# Reading a minibinder's interface with a MOSC domain protein, edit by edit

The target is a bacterial MOSC domain-containing protein, possibly just one domain of it: MALTVAGLWRYPVKTLAGEVLDDAWVDDDGIRGDRIVHVRGPEGVRTSRRQYQLLGLHGTLGADGIPLVNGEPWQSEAAAAAVREAAGADAWLAAYTGVERFDVLPLLVATDGAVQEFGRDIRRLRPNLLVGGVPGMAEREWEGRYLHIGTVVIRLDSLRARCPMTTVDPDAITRDPEVLRDIGRRFGGKLALNAEVVQPGRIRLHDVIHLV

The starting design is a minibinder of 93 residues: MKVRSNFKEALKAIKNDPDPNAEFLLVVNEEFLKDAFDFPFFDPDDISEDDLFALYLLYLFVVYSEAKKYGKTLYVEYEGKEYSVEDFFKEND

A model of the two together, with the target as the first chain:
Amino acid sequence: MALTVAGLWRYPVKTLAGEVLDDAWVDDDGIRGDRIVHVRGPEGVRTSRRQYQLLGLHGTLGADGIPLVNGEPWQSEAAAAAVREAAGADAWLAAYTGVERFDVLPLLVATDGAVQEFGRDIRRLRPNLLVGGVPGMAEREWEGRYLHIGTVVIRLDSLRARCPMTTVDPDAITRDPEVLRDIGRRFGGKLALNAEVVQPGRIRLHDVIHLV
Amino acid sequence: MKVRSNFKEALKAIKNDPDPNAEFLLVVNEEFLKDAFDFPFFDPDDISEDDLFALYLLYLFVVYSEAKKYGKTLYVEYEGKEYSVEDFFKEND
Repeated sequence: MALTVAGLWRYPVKTLAGEVLDDAWVDDDGIRGDRIVHVRGPEGVRTSRRQYQLLGLHGTLGADGIPLVNGEPWQSEAAAAAVREAAGADAWLAAYTGVERFDVLPLLVATDGAVQEFGRDIRRLRPNLLVGGVPGMAEREWEGRYLHIGTVVIRLDSLRARCPMTTVDPDAITRDPEVLRDIGRRFGGKLALNAEVVQPGRIRLHDVIHLV
Repeated sequence: MKVRSNFKEALKAIKNDPDPNAEFLLVVNEEFLKDAFDFPFFDPDDISEDDLFALYLLYLFVVYSEAKKYGKTLYVEYEGKEYSVEDFFKEND
């Protein structure tokens, strides 16, 4: 069975809900426009692990490359007010550069077989790339291997230990700790693969993927 | 003799320790989670007690999976009591 690009996502504002893509530029540091704005408080970067209501806000990339919060430019008062409501009166948005943008590596790669075994909404996993045509939990054997997608090369580094973001229902924005317990119990605490870019380029839905 | 380890140290040692009989003791508390997460992105006061304990179990399962893979023996200390990791899971999962 052939492996294909079955899904693509970008999260322009770290922690917020992201957007589905039909195609993406993959640069040296991941999907173009991914995690280029973040929420801060006096303690530093503020995330859904601390303020899970942030997952109820939607981050997208506007046509001019400007991140939007619920459709409003990220530097607007409307965006600022939405963030304060979700994450606290002392929260604000800032541009995000440098290596600490990503929790582990620039890409998170999920497989359709593993998502089917998980049996819950893929949005809980926050992937950048979904690989289709993968039987069962075959991703468990993928550490250290490469995905070739046209001229793009992605190195699959390690299975991703999951965090409390997985407990948040992506529609209701309510927590269920059983999700984490289930991931621990059935999957050894790990789902999807941390990945990094070896060769940049453009990828599209339905592109053929070669696993090497 | 049990080697007292935190999350990151245990993962490295389980893989790399040449002693097939090495025993590891993880102290499962907030410091264990802080080691597993990059501080300052983690604040346990923002997490419910149920979610916090689920995180303890999740990261313990991560270390346990590595211990099983490399044939190492893993023990857990939680709230002043010591368990084999298997007994800890039976009582709390």

The site on the target includes a helical stretch carrying P177, L180, R181, I183, G184 and R185, followed by a loop with G188, G189 and K190. Also in the site are A161 through P164, R175, and the loop residues E43, G44, V45, R49 and R50.

All structures and binding outcomes here come from a model that predicts structures, and none has been measured at the bench. Each trial edits the best design so far, called the parent sequence, and is compared with it. The first parent sequence is the starting design, which the model cannot place on the target with confidence.

## 1. What does F61V do in the binder's third helix?

F61V underperforms in silico and is dropped. Neither version has a dependable position on the target, so contacts cannot explain the result. Valine is smaller than phenylalanine and less comfortable in a helix, and either property could matter.

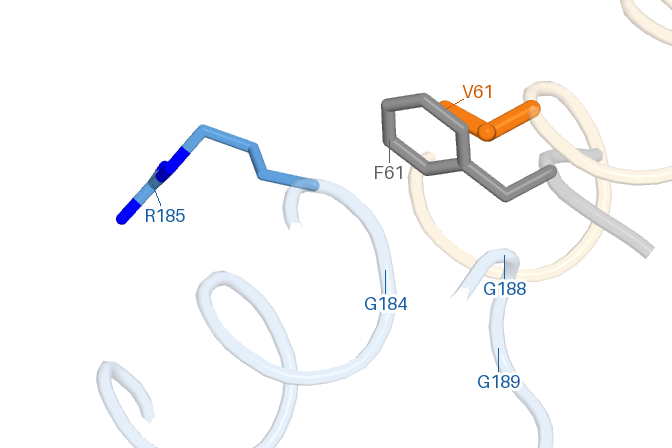
The binder's F61V edit, with the old side chain in gray, the new one in orange, and target residues G184, R185, G188 and G189 in blue. Here and below, any dashes link polar atoms that lie close in one sampled model; the description keeps to bonds found in a majority of the models.

## 2. How does L57K fare, one turn earlier?

The calculation disfavors L57K, so leucine stays. The binder's placement is still uncertain, leaving no contacts to compare. One possibility is that a positively charged lysine is unwelcome at a site so rich in arginine.

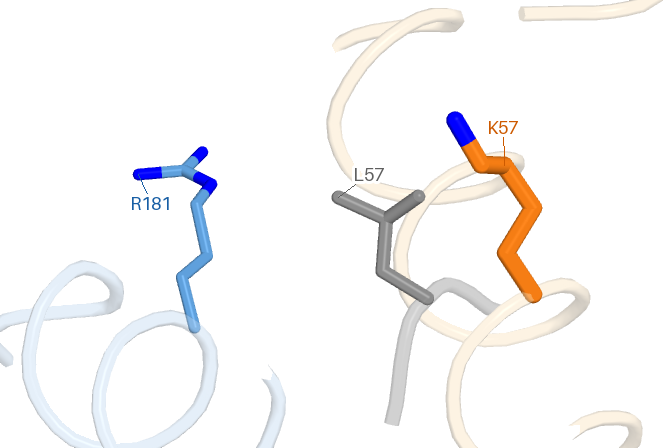
The binder's L57K edit, shown with target residue R181.

## 3. What happens when E66N removes a charge?

E66N is expected to hurt and is set aside. It replaces an acid in the third helix with a shorter, neutral amide. Losing negative charge may reduce attraction to this basic site, but with neither design reliably docked, that is only an inference.

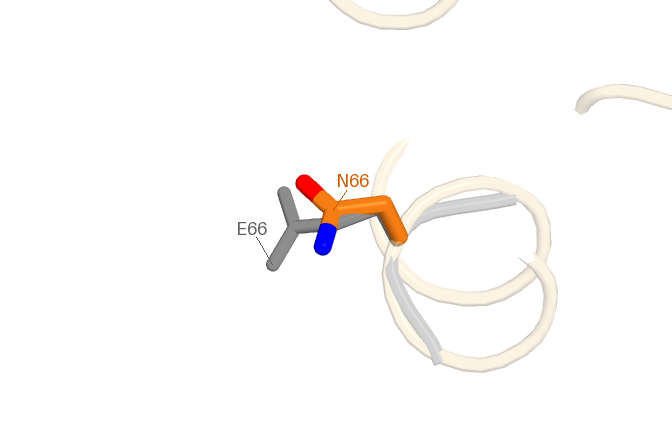
The E66N edit, with the old binder laid onto the new pose and no target residue close enough to draw.

## 4. Does V62K suit the third helix?

V62K is disfavored by the calculation, and the parent sequence is unchanged. A compact hydrophobic side chain becomes a long, positive one. Again there are no trustworthy contacts, though charge repulsion or the cost of burying a lysine would be plausible causes.

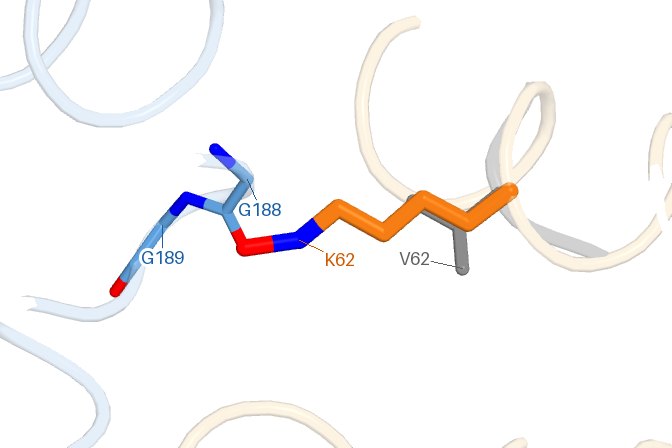
The V62K edit near target residues G188 and G189, with the old binder laid onto the new pose.

## 5. What comes of F41Y in a binder loop?

F41Y performs about the same in silico and is not carried forward. Tyrosine keeps the aromatic ring and adds a hydroxyl group. Since the model settles on a binding mode for neither version, the tie says little about what this position needs.

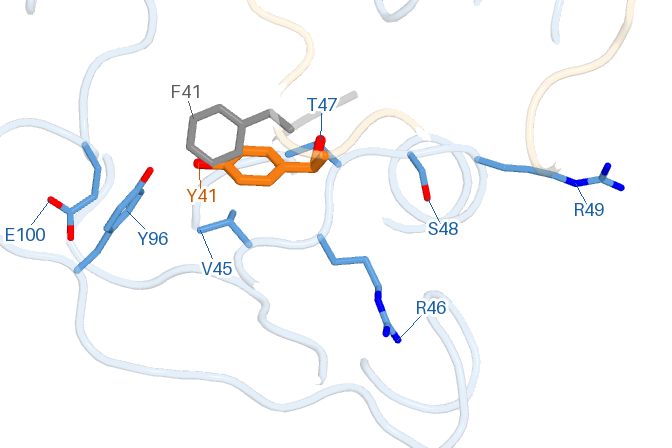
The binder's F41Y edit, shown with target residues V45 through R49, Y96 and E100.

## 6. How does F61W compare with the parent sequence?

F61W outperforms it in silico by a wide margin and becomes the new parent sequence. The binder now has a confident placement, with W61 in its third helix lying against the target's G184, R185 and G188.

Glycines have no side chain, so they leave backbone exposed for a broad, flat ring to cover. Tryptophan probably covers this patch more fully than phenylalanine can. That reading also fits the smaller valine, which ranks last of the three.

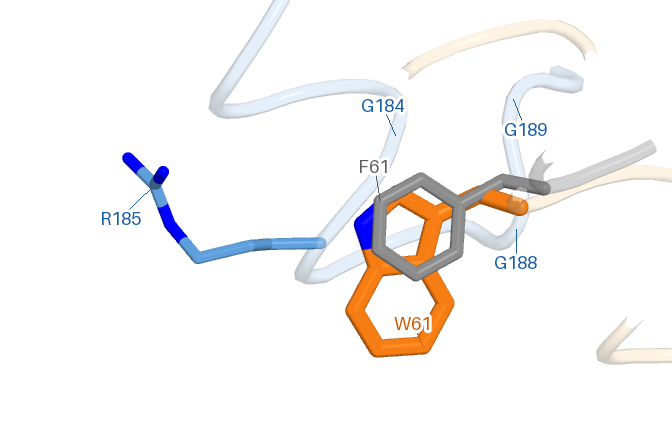
The binder's F61W edit, shown with target residues G184, R185, G188 and G189.

## 7. What does L60V do next door?

L60V is strongly disfavored by the calculation and is discarded. The binder's L60 makes no consistent contact with the target, yet with valine there the model loses confidence in the complex. Leucine may support the binder's own fold, which a shorter, beta-branched side chain could disturb.

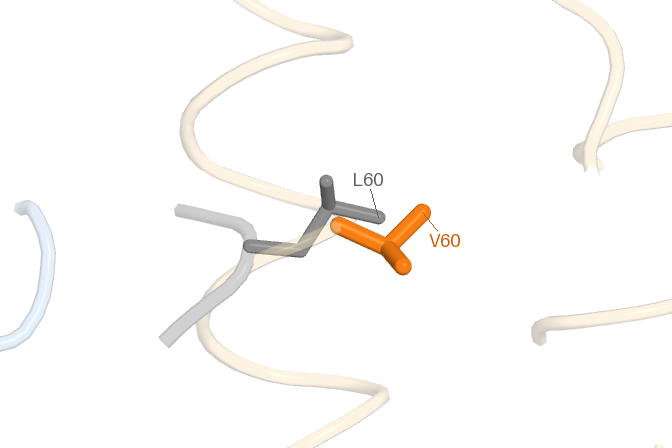
The binder's L60V edit, with no target residue near enough to draw.

## 8. How does I47Y play out in the loop?

I47Y underperforms badly in silico, so the parent sequence keeps isoleucine. The binder's I47 only grazes the target's R49, and the tyrosine variant cannot be placed reliably. The larger ring may be hard to accommodate among its present neighbors, although so slight a contact offers no firm explanation.

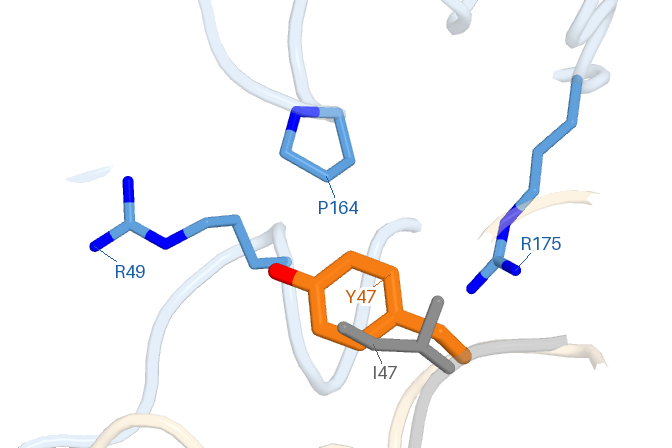
The I47Y variant laid onto the earlier design's pose, with target residues R49, P164 and R175.

## 9. What do F37H and N92L do together?

The pair is expected to hurt a great deal, and neither edit is kept. In the parent sequence, F37 in the second helix brushes the target's C163 and P164, while N92 in the fourth helix hydrogen bonds through its backbone to the target's R181. After the edits, no dependable binding mode remains.

Histidine makes one position more polar, and leucine makes the other more hydrophobic. Either could be responsible, and this trial cannot separate them.

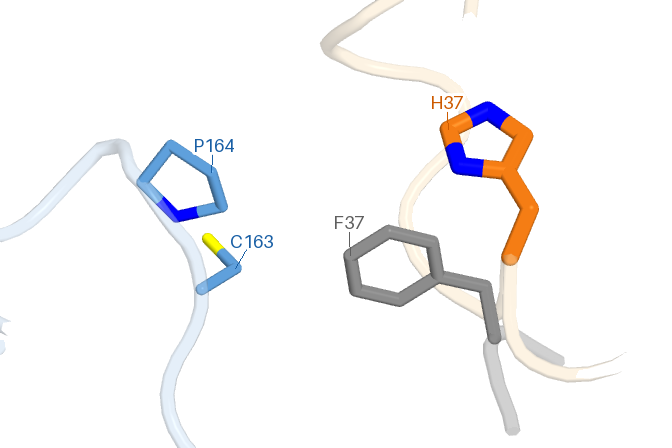
The binder's F37H edit, shown with target residues C163 and P164.

## 10. What about I47Y combined with L55M?

The calculation favors this combination, and both edits enter the parent sequence. Where I47 only skimmed the target's R49, Y47 rests against its P164 and R175. In the third helix, M55 retains leucine's contacts with target residues P164 and L180. Elsewhere, the binder's L58 loses its packing against the target's R162, as does Y59 against A161.

This variant differs from that of trial 8 only by L55M, so methionine makes the difference when tyrosine is present. Both residues touch P164, and a flexible, unbranched methionine may leave room for the ring. L55M alone is untested.

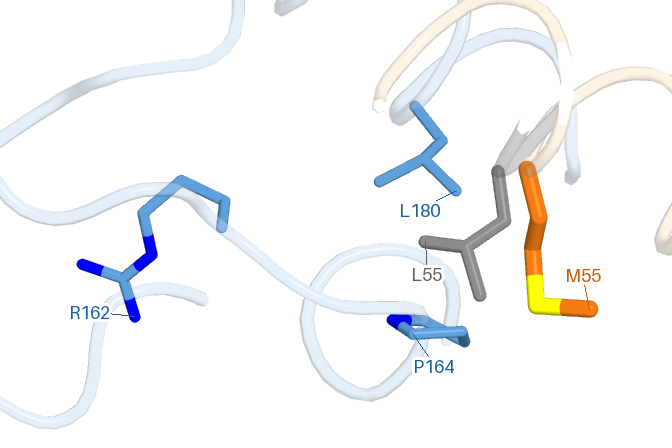
The binder's L55M edit, shown with target residues R162, P164 and L180.

## 11. How does L60V behave in this parent sequence?

Once more, L60V underperforms by a large margin in silico, and leucine stays. As before, L60 has no lasting contact with the target, and the valine variant has no reliable placement. The same result in two backgrounds strengthens the inference that this leucine matters within the binder itself.

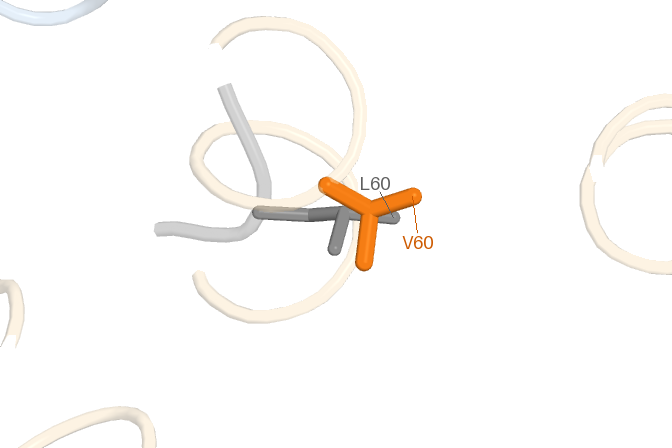
The L60V edit in the binder, with no target residue within drawing range.

## 12. What happens when F39D trades a ring for an acid?

F39D is expected to help and is carried forward. In the binder's loop, F39 leans against the target's R49, whereas D39 forms a salt bridge with it. An aromatic ring can lie along an arginine, but a carboxylate also complements its charge, which appears to be the better match here.

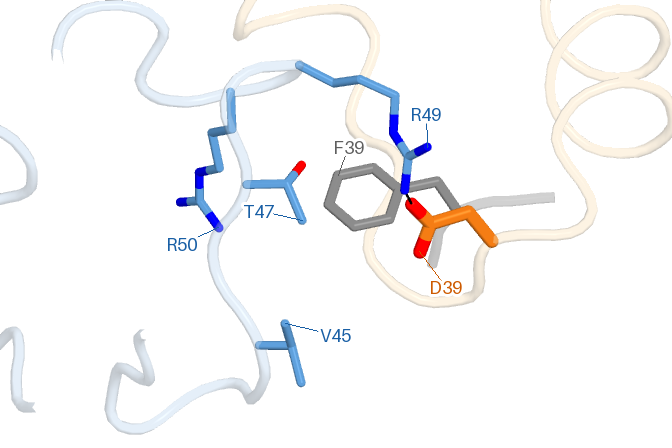
The binder's F39D edit, shown with target residues V45, T47, R49 and R50.

## 13. Where do D39L and L57V lead?

Together they are heavily disfavored by the calculation, so both are dropped. The salt bridge to the target's R49 disappears, and L39 finds no regular partner. V57 still touches the target's R181, as L57 does. Other packing is lost too: the binder's F41, Y47 and W61 part from target residues G44, P164 and G188, respectively.

The missing salt bridge is a tempting explanation, but valine could also weaken the third helix. Neither edit can take the blame alone.

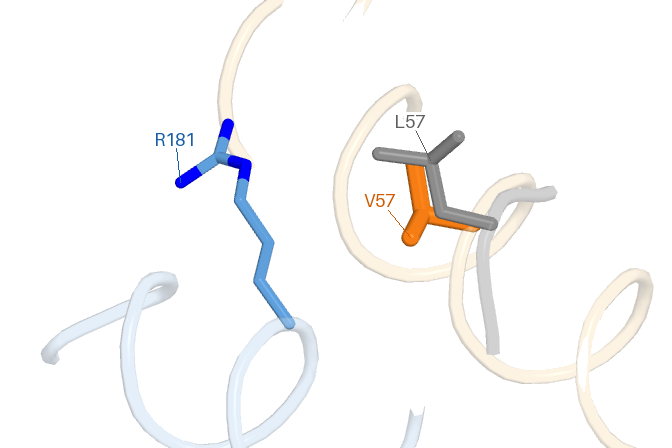
The binder's L57V edit, shown with target residue R181.

## 14. How does F37L affect the second helix?

F37L outperforms the parent sequence in silico and is kept. In this background, F37 sits against the target's R49 and P164, while L37 touches only P164. The binder's D46 also gains a hydrogen bond from its backbone to the target's R175.

Leucine preserves a nonpolar contact with the proline, and its smaller size may let the nearby binder loop settle more comfortably.

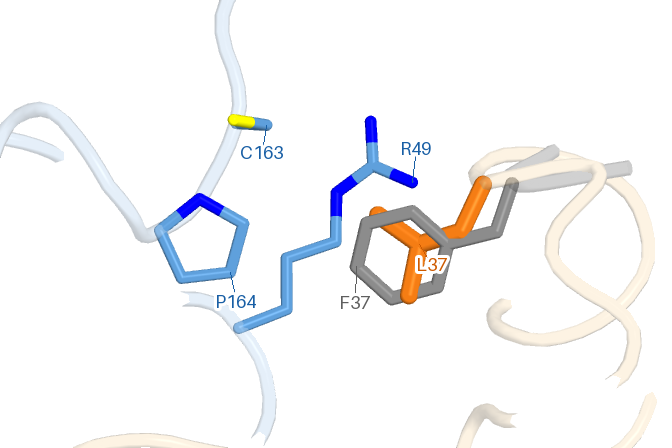
The binder's F37L edit, shown with target residues R49, C163 and P164.

## 15. What does shortening an acid with E66D do?

The calculation is essentially indifferent to E66D, and the parent sequence retains glutamate. Both acids form a salt bridge with the target's K190. Alongside the poorer result for neutral asparagine, albeit in an earlier background, this suggests that charge matters more than length at position 66.

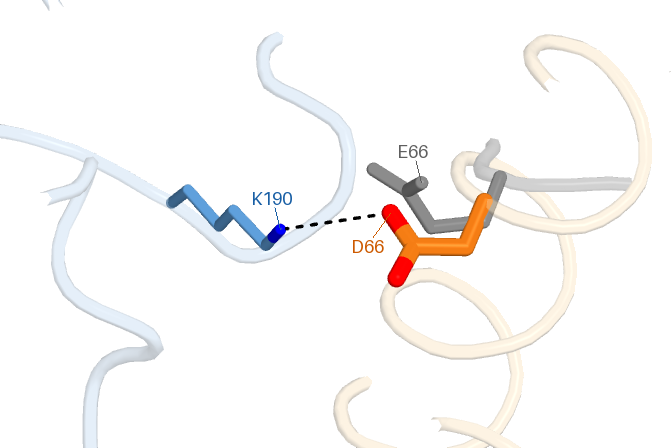
The binder's E66D edit, shown with target residue K190.

## 16. What follows when A54E adds an acid to the third helix?

A54E is expected to hurt substantially and is not adopted. The binder's small A54 nestles against target residues P177 and L180. Glutamate instead forms a salt bridge with the target's R181, and the binder shifts position.

In the binder's loop, F41 leaves the target's E43 and gains contact with its V99. The backbone of D46 loses its hydrogen bond to the target's R175, while that of D45 gains one to R50. The hydrogen bond from the binder's Y47 moves from the backbone of the target's R49 to its side chain. Glutamate probably cannot fit the snug, nonpolar spot that alanine fills, and the new salt bridge does not compensate.

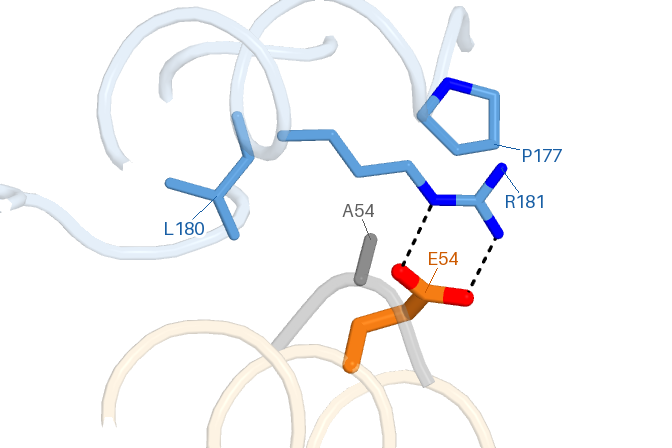
The binder's A54E edit, shown with target residues P177, L180 and R181.

## What does this target want from a binder?

The best design in the series comes from trial 14, carries F37L, F39D, I47Y, L55M and F61W, and far outperforms the start in silico, with a confidently predicted interface: MKVRSNFKEALKAIKNDPDPNAEFLLVVNEEFLKDALDDPFFDPDDYSEDDLFAMYLLYLWVVYSEAKKYGKTLYVEYEGKEYSVEDFFKEND

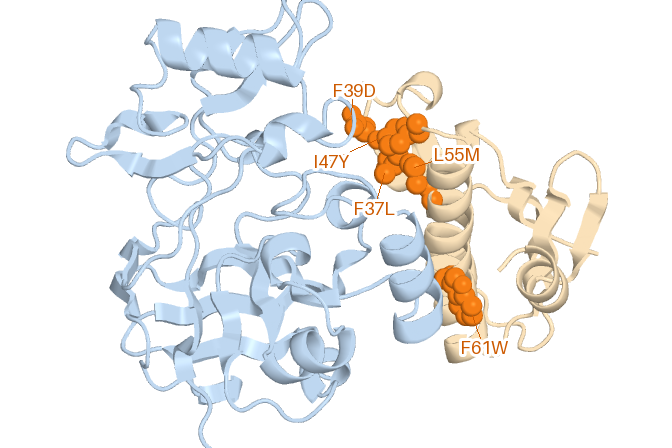
The whole final complex, with the target in pale blue, the binder in pale orange, and side chains that differ from the start as orange spheres.

The predictions favor a largely hydrophobic helix face at the center of the interface. Its clearest requirement is a broad aromatic at binder position 61, where tryptophan covers the target's G184, R185 and G188. Along the same helix, a small A54 meets the target's P177 and L180, a flexible M55 its P164 and L180, L58 its L180, I183 and G189, and V62 its G189. The binder's L37 and Y47 add packing around the target's P164, with tyrosine favored only in the company of M55, and its F41 lies against the target's E43 and G44.

Around that center, the modelled interface pairs binder acids with basic target residues: D39 with R49, D46 with R50, D51 with R175, E66 with K190 and D93 with R185. Of these, only positions 39 and 66 are tested, with aspartate favored at the first and either acid serving at the second. Hydrogen bonds also join the binder's Y47 and Y59 to the target backbone at R49 and R162, and the backbone of N92 to the target's R181.

The predictions argue against lysine at binder positions 57 and 62, asparagine at 66, valine at 61, and glutamate at 54, even though that acid reaches an arginine. They also strongly favor leucine over valine at position 60, a residue that seems to support the interface without steadily touching the target.